# Mutations in a minibinder against pseudoazurin

The target was pseudoazurin from Alphaproteobacteria.

Target sequence: MKKPPTTLMLSAILWLLASGNYSNAAEIEVKMLNRGEKGPMVFEPDFVQANPGDTISFIATDRGHDVMSIPGMLPEKAKSFKSKMGENFSITLQDEGVYGVKCSPHYGMGMVALIVIGKPVNEAEATGKTHPGKAKQRFSELFKLMSQH

Starting binder sequence: MYTEEDLRYVKELLPGGEALLSSKDPDVVIEQLRIATEFYREEGNISQEEYDRLMRIADDMQRYVDENR

Predicted complex (target, then binder):
Amino acid sequence: MKKPPTTLMLSAILWLLASGNYSNAAEIEVKMLNRGEKGPMVFEPDFVQANPGDTISFIATDRGHDVMSIPGMLPEKAKSFKSKMGENFSITLQDEGVYGVKCSPHYGMGMVALIVIGKPVNEAEATGKTHPGKAKQRFSELFKLMSQH
Amino acid sequence: MYTEEDLRYVKELLPGGEALLSSKDPDVVIEQLRIATEFYREEGNISQEEYDRLMRIADDMQRYVDENR
Repeated sequence: MKKPPTTLMLSAILWLLASGNYSNAAEIEVKMLNRGEKGPMVFEPDFVQANPGDTISFIATDRGHDVMSIPGMLPEKAKSFKSKMGENFSITLQDEGVYGVKCSPHYGMGMVALIVIGKPVNEAEATGKTHPGKAKQRFSELFKLMSQH
Repeated sequence: MYTEEDLRYVKELLPGGEALLSSKDPDVVIEQLRIATEFYREEGNISQEEYDRLMRIADDMQRYVDENR
């Protein structure tokens, strides 16, 4: 009795692997602006909902901005991050939860954003953070948006 | 001309002033300083005297950049 040729079995295995369905990670753009819909010094959008493995790309549309994670507004296992001033910055976020970010020079002016990756598992800790100046009102509004999604 | 004392004044008076001054593009620094100064004056966080001094610093920076471009 003839054994099936090894080439035929390898082709079938390779076909099964090549026919696998994989979800592509998304890339979400956030502009860093001197002036936007909410006034001076904004991220747009300032509320992002995404999935684990998605990339957030901060675009230096206007220079003079950075993006920095806010202590106490990260999932427990996530690493803090800070971009260089005036540069585009992309980050792929794996850990589920709430990520609060600021622009360092403009935090008190309300230049903040809220990124929710999957489920907001650290919501209680993130909402407990205090903020300077206009950022307090801006985060209150962003957390309200998060509760409505 | 603007001085080291002027830069220290910006850093100490404006929230985020040190980060603002860290930009490598002097045109960006000047624009950002004017926008922040206007914002904090409108919010009532700085006095008219503080506003005027910050705007004079921005004007001095602009003059320096124009003369050395």

All structures and changes in binding described here were predicted by computer, and none was measured.

## A19E+S22T+I35N+F39H

In binder helix 2, A19 lay against target S104 and P105, and S22 grazed target M85. In helix 3, I35 met target M41, while F39 covered target P40, M109 and K134. With all four mutated, predicted affinity was far lower, and the starting design remained the reference. The variant could not be placed reliably on the target. Making three nonpolar contact residues polar probably spoiled the packing, though no single mutation could be blamed.

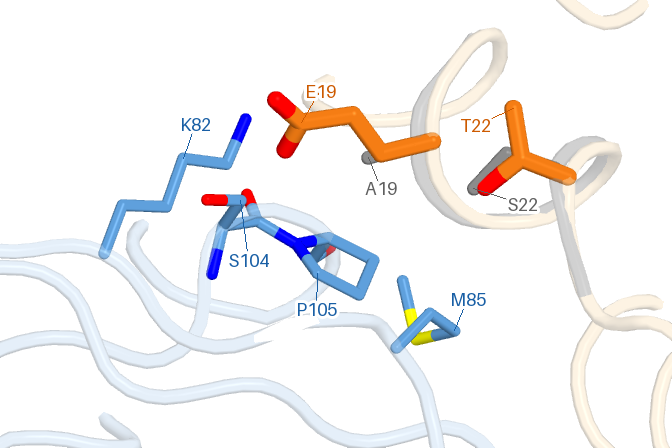
A19E and S22T overlaid on the earlier pose near target K82, M85, S104 and P105, with old side chains gray, new ones orange and target residues blue. Throughout, dashed lines are the polar contacts of just the one model drawn; the text counts only contacts that most of the models share.

## S23E

Binder S23, in the loop after helix 2, made only marginal contact with target M85. Computed binding went up with glutamate, and S23E joined the reference. E23 rested against target G64 and hydrogen-bonded to its backbone, while binder Q32 gained a hydrogen bond to target H65. The longer side chain apparently reached a backbone group that serine could not.

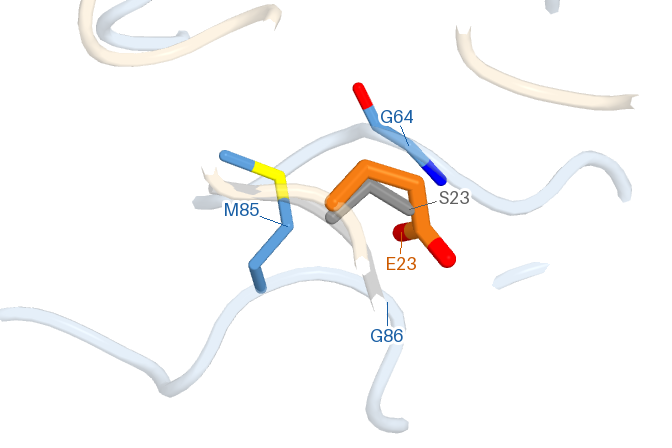
S23E with target G64, M85 and G86.

## Y40L

Y40, in binder helix 3, leaned on target M109. Leucine was strongly disfavored by the calculation. L40 held no lasting contact, and the binder lost E23's packing with target G64 and Q32's bond to target H65. A new salt bridge from binder E43 to target K134 did not compensate. Leucine, although hydrophobic, was probably too short to replace the ring.

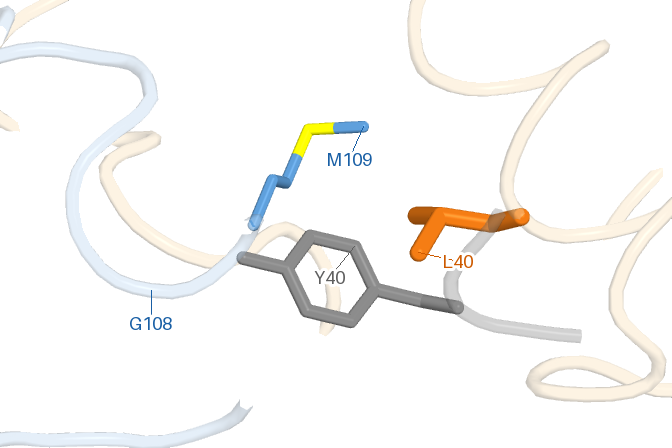
Y40L beside target G108 and M109.

## Q32H

From binder helix 3, Q32 touched target M41 and G64 and hydrogen-bonded to target N34, H65 and the backbone of R63 and G64. Histidine was predicted to strengthen binding and was carried forward. H32 kept the bonds to N34 and the R63 backbone, and its packing extended to target N34, H65 and H106. Binder Y40 also gained a hydrogen bond to the backbone of target M109. A flat, polar ring seemed to fill this site more fully while still serving its polar groups.

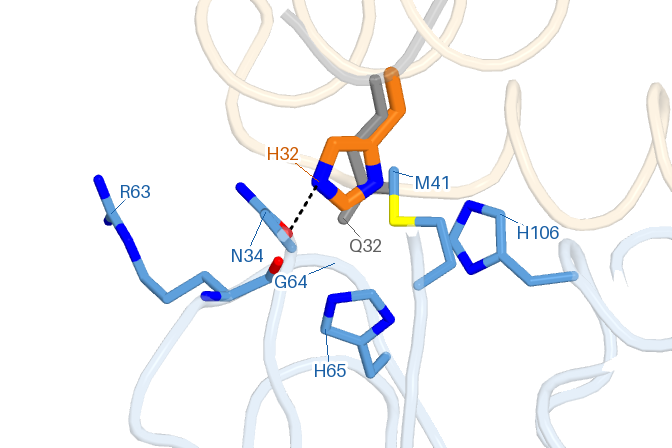
Q32H among target N34, M41, R63, G64, H65 and H106.

## L20F+S22L+H32N+Y40A

Binder L20 and S22 only brushed target P105 and M85, respectively, whereas H32 sat among the target's loops and Y40 engaged target G108 and M109. The modelled interaction got much weaker, leaving the reference unchanged. No dependable bound arrangement emerged. Losing the rings at 32 and 40 was a plausible cause, but the bulkier residues in helix 2 may have contributed.

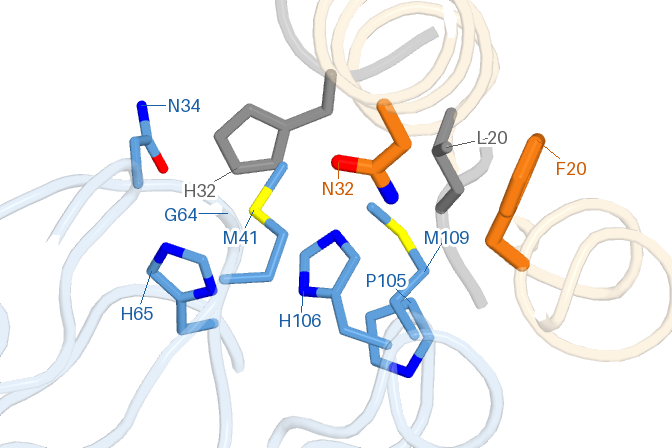
H32N and L20F with target residues including N34, M41, P105 and H106.

## I30A+A36M+S47T+V65A

Of these binder residues, only A36 in helix 3 consistently touched the target, at M109. I30 lay in the same helix, S47 in a loop and V65 in helix 4. Predicted affinity was higher, and all four mutations entered the reference. M36 reached target H106 as well as M109, while the other three stayed out of contact. Flexible methionine may have filled space that alanine left empty, but A36M was never tested alone.

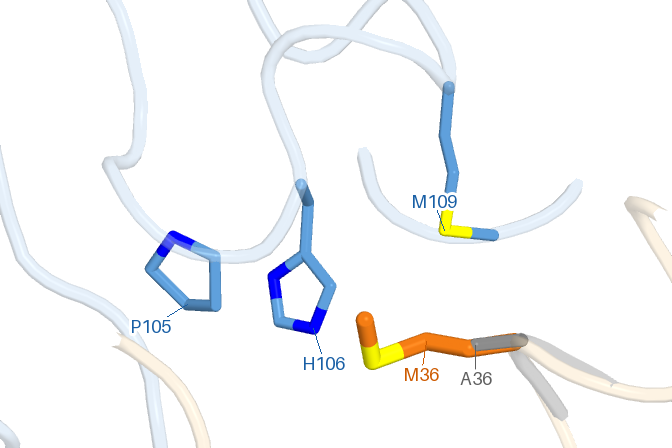
A36M near target P105, H106 and M109.

## A19L+E23W+V28T+F39D

In the reference, binder A19 contacted target S104 and P105, E23 met target M85, V28 lay along target R63, and F39 touched target M109. Computed binding dropped sharply for this combination. L19 and W23 kept the same partners, T28 made only faint contact, and D39 formed a salt bridge with target K134. The contacts did not clearly explain so large a loss, although putting a charge against nonpolar target P40 and M109 may have been costly.

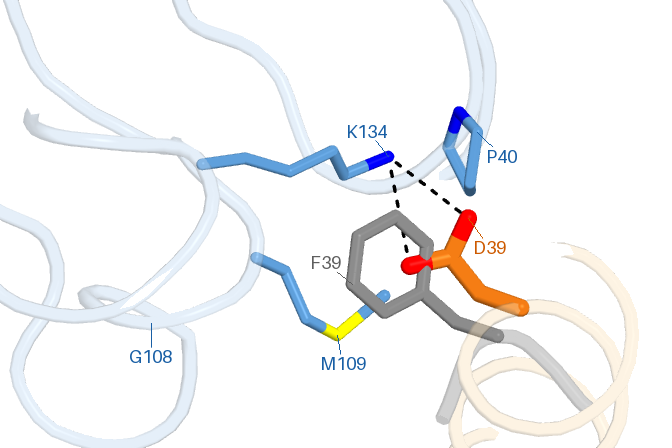
F39D with target P40, G108, M109 and K134.

## L20M+E31D+H32R+Y40F

Binder L20 and E31 lightly touched target P105 and N34, respectively. H32 hydrogen-bonded to target N34, H106 and the R63 backbone, and Y40 to the backbone of target M109. The calculation heavily disfavored the variant and found no trustworthy placement for it. Arginine may have been too long for the histidine site, and phenylalanine lacked tyrosine's hydroxyl, but these effects were not separated.

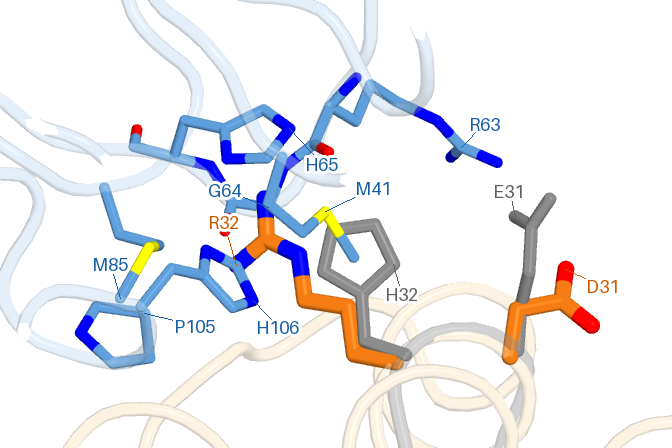
H32R and E31D overlaid on the earlier pose, with target residues including M41, R63, H65 and H106.

## H32F

This mutation changed only binder H32, which nestled against target N34, M41, G64, H65 and H106. Phenylalanine was predicted to weaken binding greatly, and the bound position became uncertain. Aromatic character alone thus seemed insufficient: the somewhat larger phenyl ring had no nitrogens to take over histidine's hydrogen bonds.

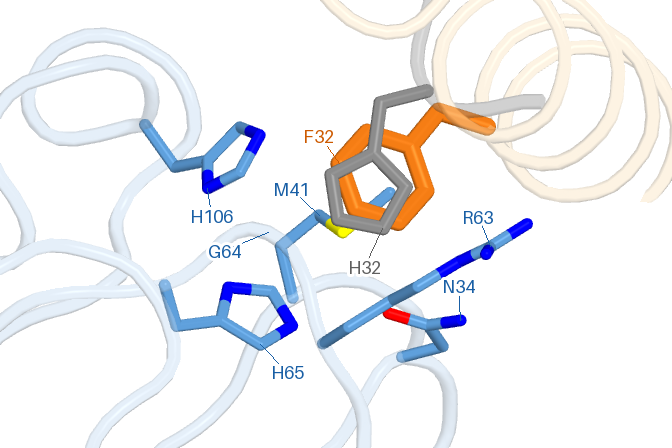
H32F among target N34, M41, R63, G64, H65 and H106.

## D25G

D25, in the binder loop before helix 3, formed a salt bridge with target R63. With glycine, predicted affinity was much lower. G25 had no stable partner and the binder shifted, taking A19 off target S104 and P105 and bringing binder L14, L20 and K24 into contact. The charge pair probably helped set the binder's orientation, and glycine may also have loosened the loop.

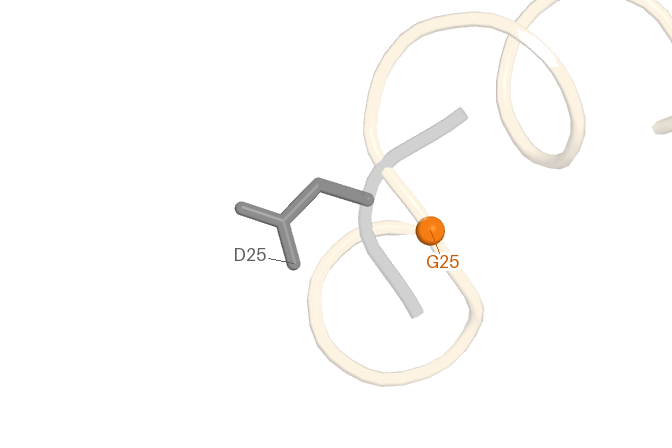
D25G with the old binder overlaid on the new pose and no target residue near enough to draw.

## M36H

Binder M36 rested on target H106 and M109. The modelled interaction got weaker when histidine replaced it. H36 added contact with target P105 and a hydrogen bond to target H106, but binder H32 lost both its bond and its packing with H106. The two binder histidines may have competed for the same partner.

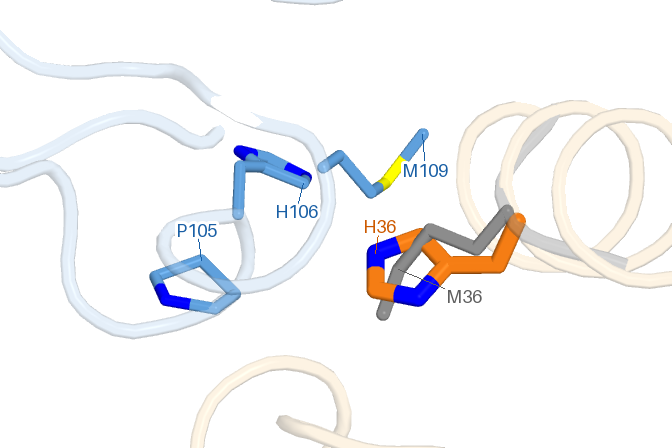
M36H beside target P105, H106 and M109.

## Y40V

Binder Y40 lay against target M109 and hydrogen-bonded to its backbone. Computed binding went down steeply with valine. V40 made no persistent contact, and binder H32 let go of target H106. As with leucine, a shorter aliphatic side chain apparently could neither span the gap nor supply the hydrogen bond.

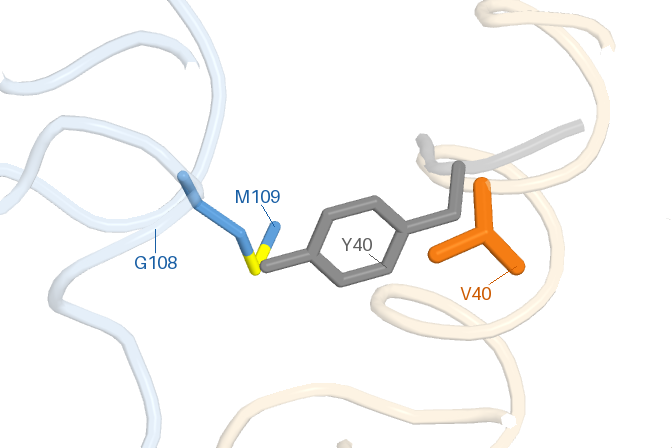
Y40V near target G108 and M109.

## M36F

Phenylalanine replaced the binder methionine that contacted target H106 and M109. This variant's predicted affinity was far below that of the reference. F36 kept both partners and added target P105, and other contacts appeared along helix 3, although binder E23 left target M85. These changes did not account for the drop. Since histidine had also been disfavored, a rigid ring may have fitted here less comfortably than a flexible chain.

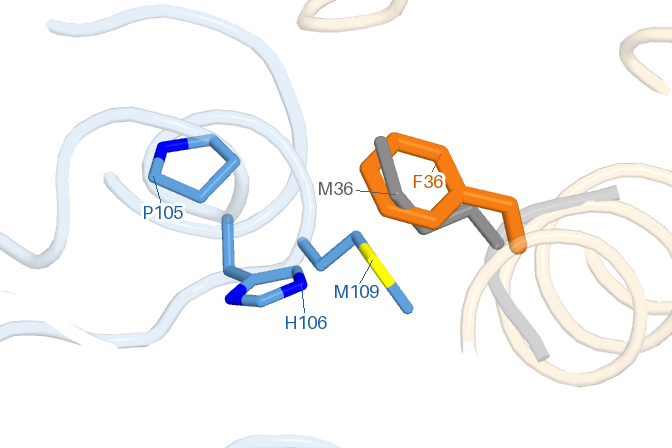
M36F with target P105, H106 and M109.

## H32T

Threonine took the place of binder H32, the hydrogen-bond partner of target N34, H106 and the R63 backbone. It was disfavored by the calculation. T32 only skimmed target M41, G64 and H106, while binder E31 and I35 picked up contacts with target N34. Threonine was probably too small to fill the site, yet easier to accommodate than phenylalanine.

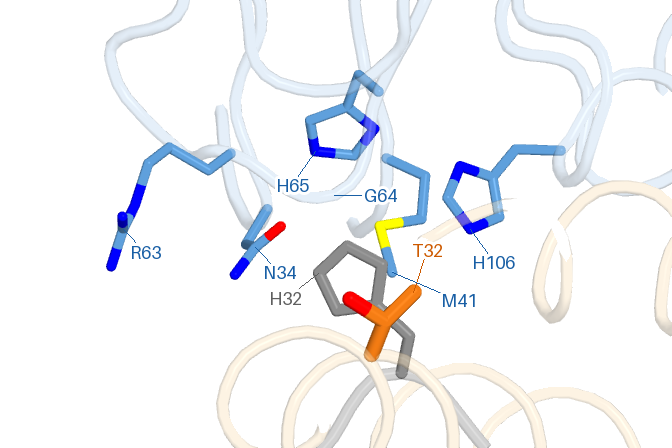
H32T among target N34, M41, R63, G64, H65 and H106.

## F39Y

F39, in binder helix 3, sat against target M109. Computed binding was essentially unchanged with tyrosine, and the reference kept phenylalanine. Y39 made the same contact, suggesting that the ring did the work and the added hydroxyl mattered little.

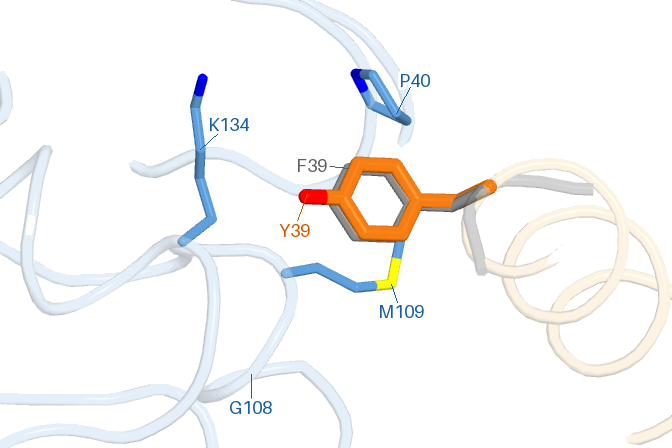
F39Y near target P40, G108, M109 and K134.

## A19Q

A19, in binder helix 2, touched target S104 and P105. Glutamine left predicted affinity about level and was not carried forward. Q19 met the same two residues, so the position seemed to have room for a longer neutral side chain without rewarding it.

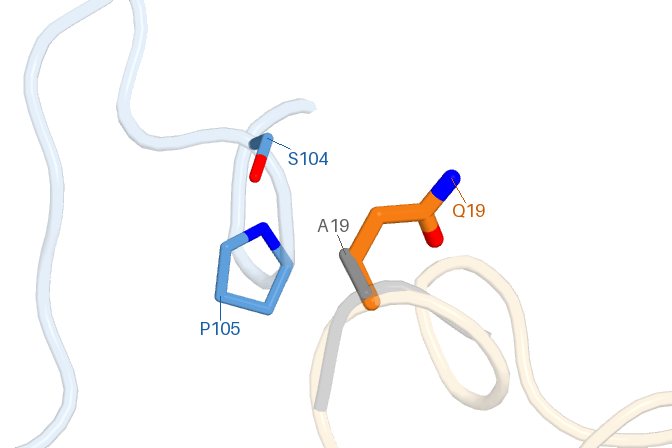
A19Q beside target S104 and P105.

## S22Y

Binder S22, at the end of helix 2, had a glancing contact with target M85. Tyrosine was predicted to weaken binding. Y22 found no consistent partner, although binder L20 settled against target P105. The contacts offered no clear reason for the loss.

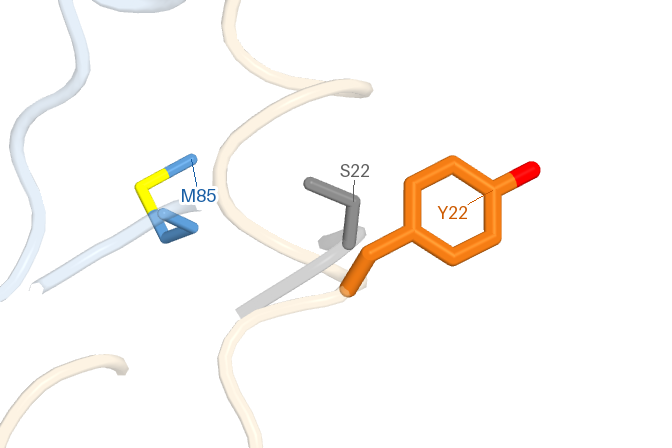
S22Y with target M85.

## P15L+A19I+H32N+F39E

Binder loop residue P15 grazed target P105, A19 met target S104 and P105, H32 bridged target N34, R63 and H106, and F39 contacted target M109. The modelled interaction became far weaker, with no reliable bound structure. A shorter side chain at 32 and a charge in place of the ring at 39 were plausible causes, but neither was isolated.

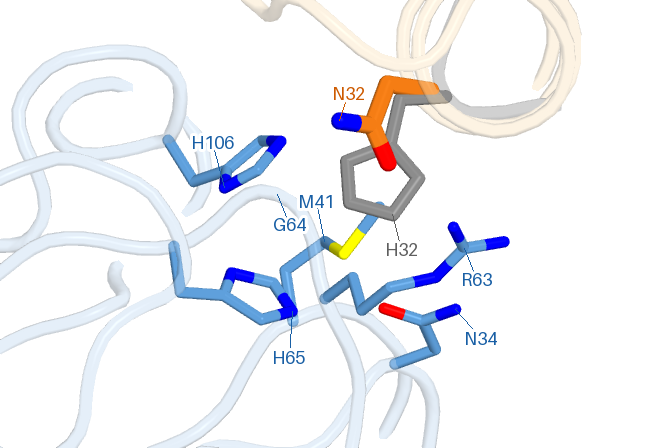
H32N overlaid on the earlier pose among target N34, M41, R63, G64, H65 and H106.

## S23E+I30A+Q32H+A36M+S47T+V65A

The last reference was the best design overall, with a confidently modelled interface and far higher predicted affinity than the start.

Final binder sequence: MYTEEDLRYVKELLPGGEALLSEKDPDVVAEHLRIMTEFYREEGNITQEEYDRLMRIADDMQRYADENR

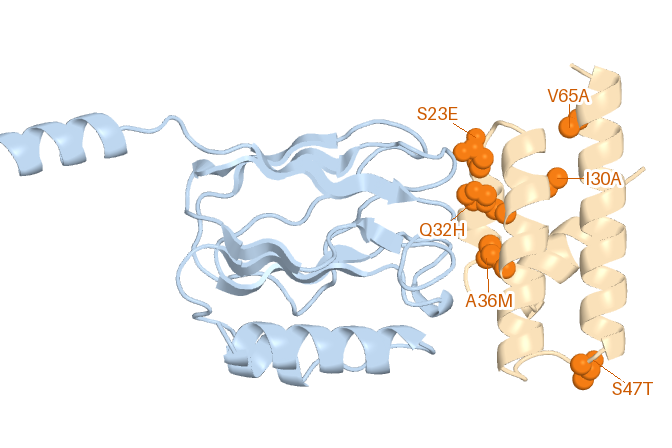
The whole final complex, with the target pale blue, the binder pale orange and side chains that differ from the start as orange spheres.

## What the predictions favored

The predictions favored an interface carried mainly by binder helix 3. Position 32 did best with histidine, which combined close packing with hydrogen bonds to target N34, H106 and the R63 backbone. Around target M109, the preferred binder residues were a flexible methionine at 36, phenylalanine or tyrosine at 39, and a tyrosine at 40 that reached the target backbone. Nonpolar V28 and I35 covered target R63 and M41, although neither was tested alone.

In the preceding binder loop, acidic side chains were favored: aspartate at 25 to pair with target R63, and glutamate at 23, whose contacts varied between models. Binder position 19 accepted alanine or glutamine against target S104 and P105.

The calculations argued against phenylalanine or threonine at 32, rings at 36, shorter aliphatic residues at 40, glycine at 25 and tyrosine at 22. Acidic residues at 39 were also suspect, though they appeared only alongside other mutations.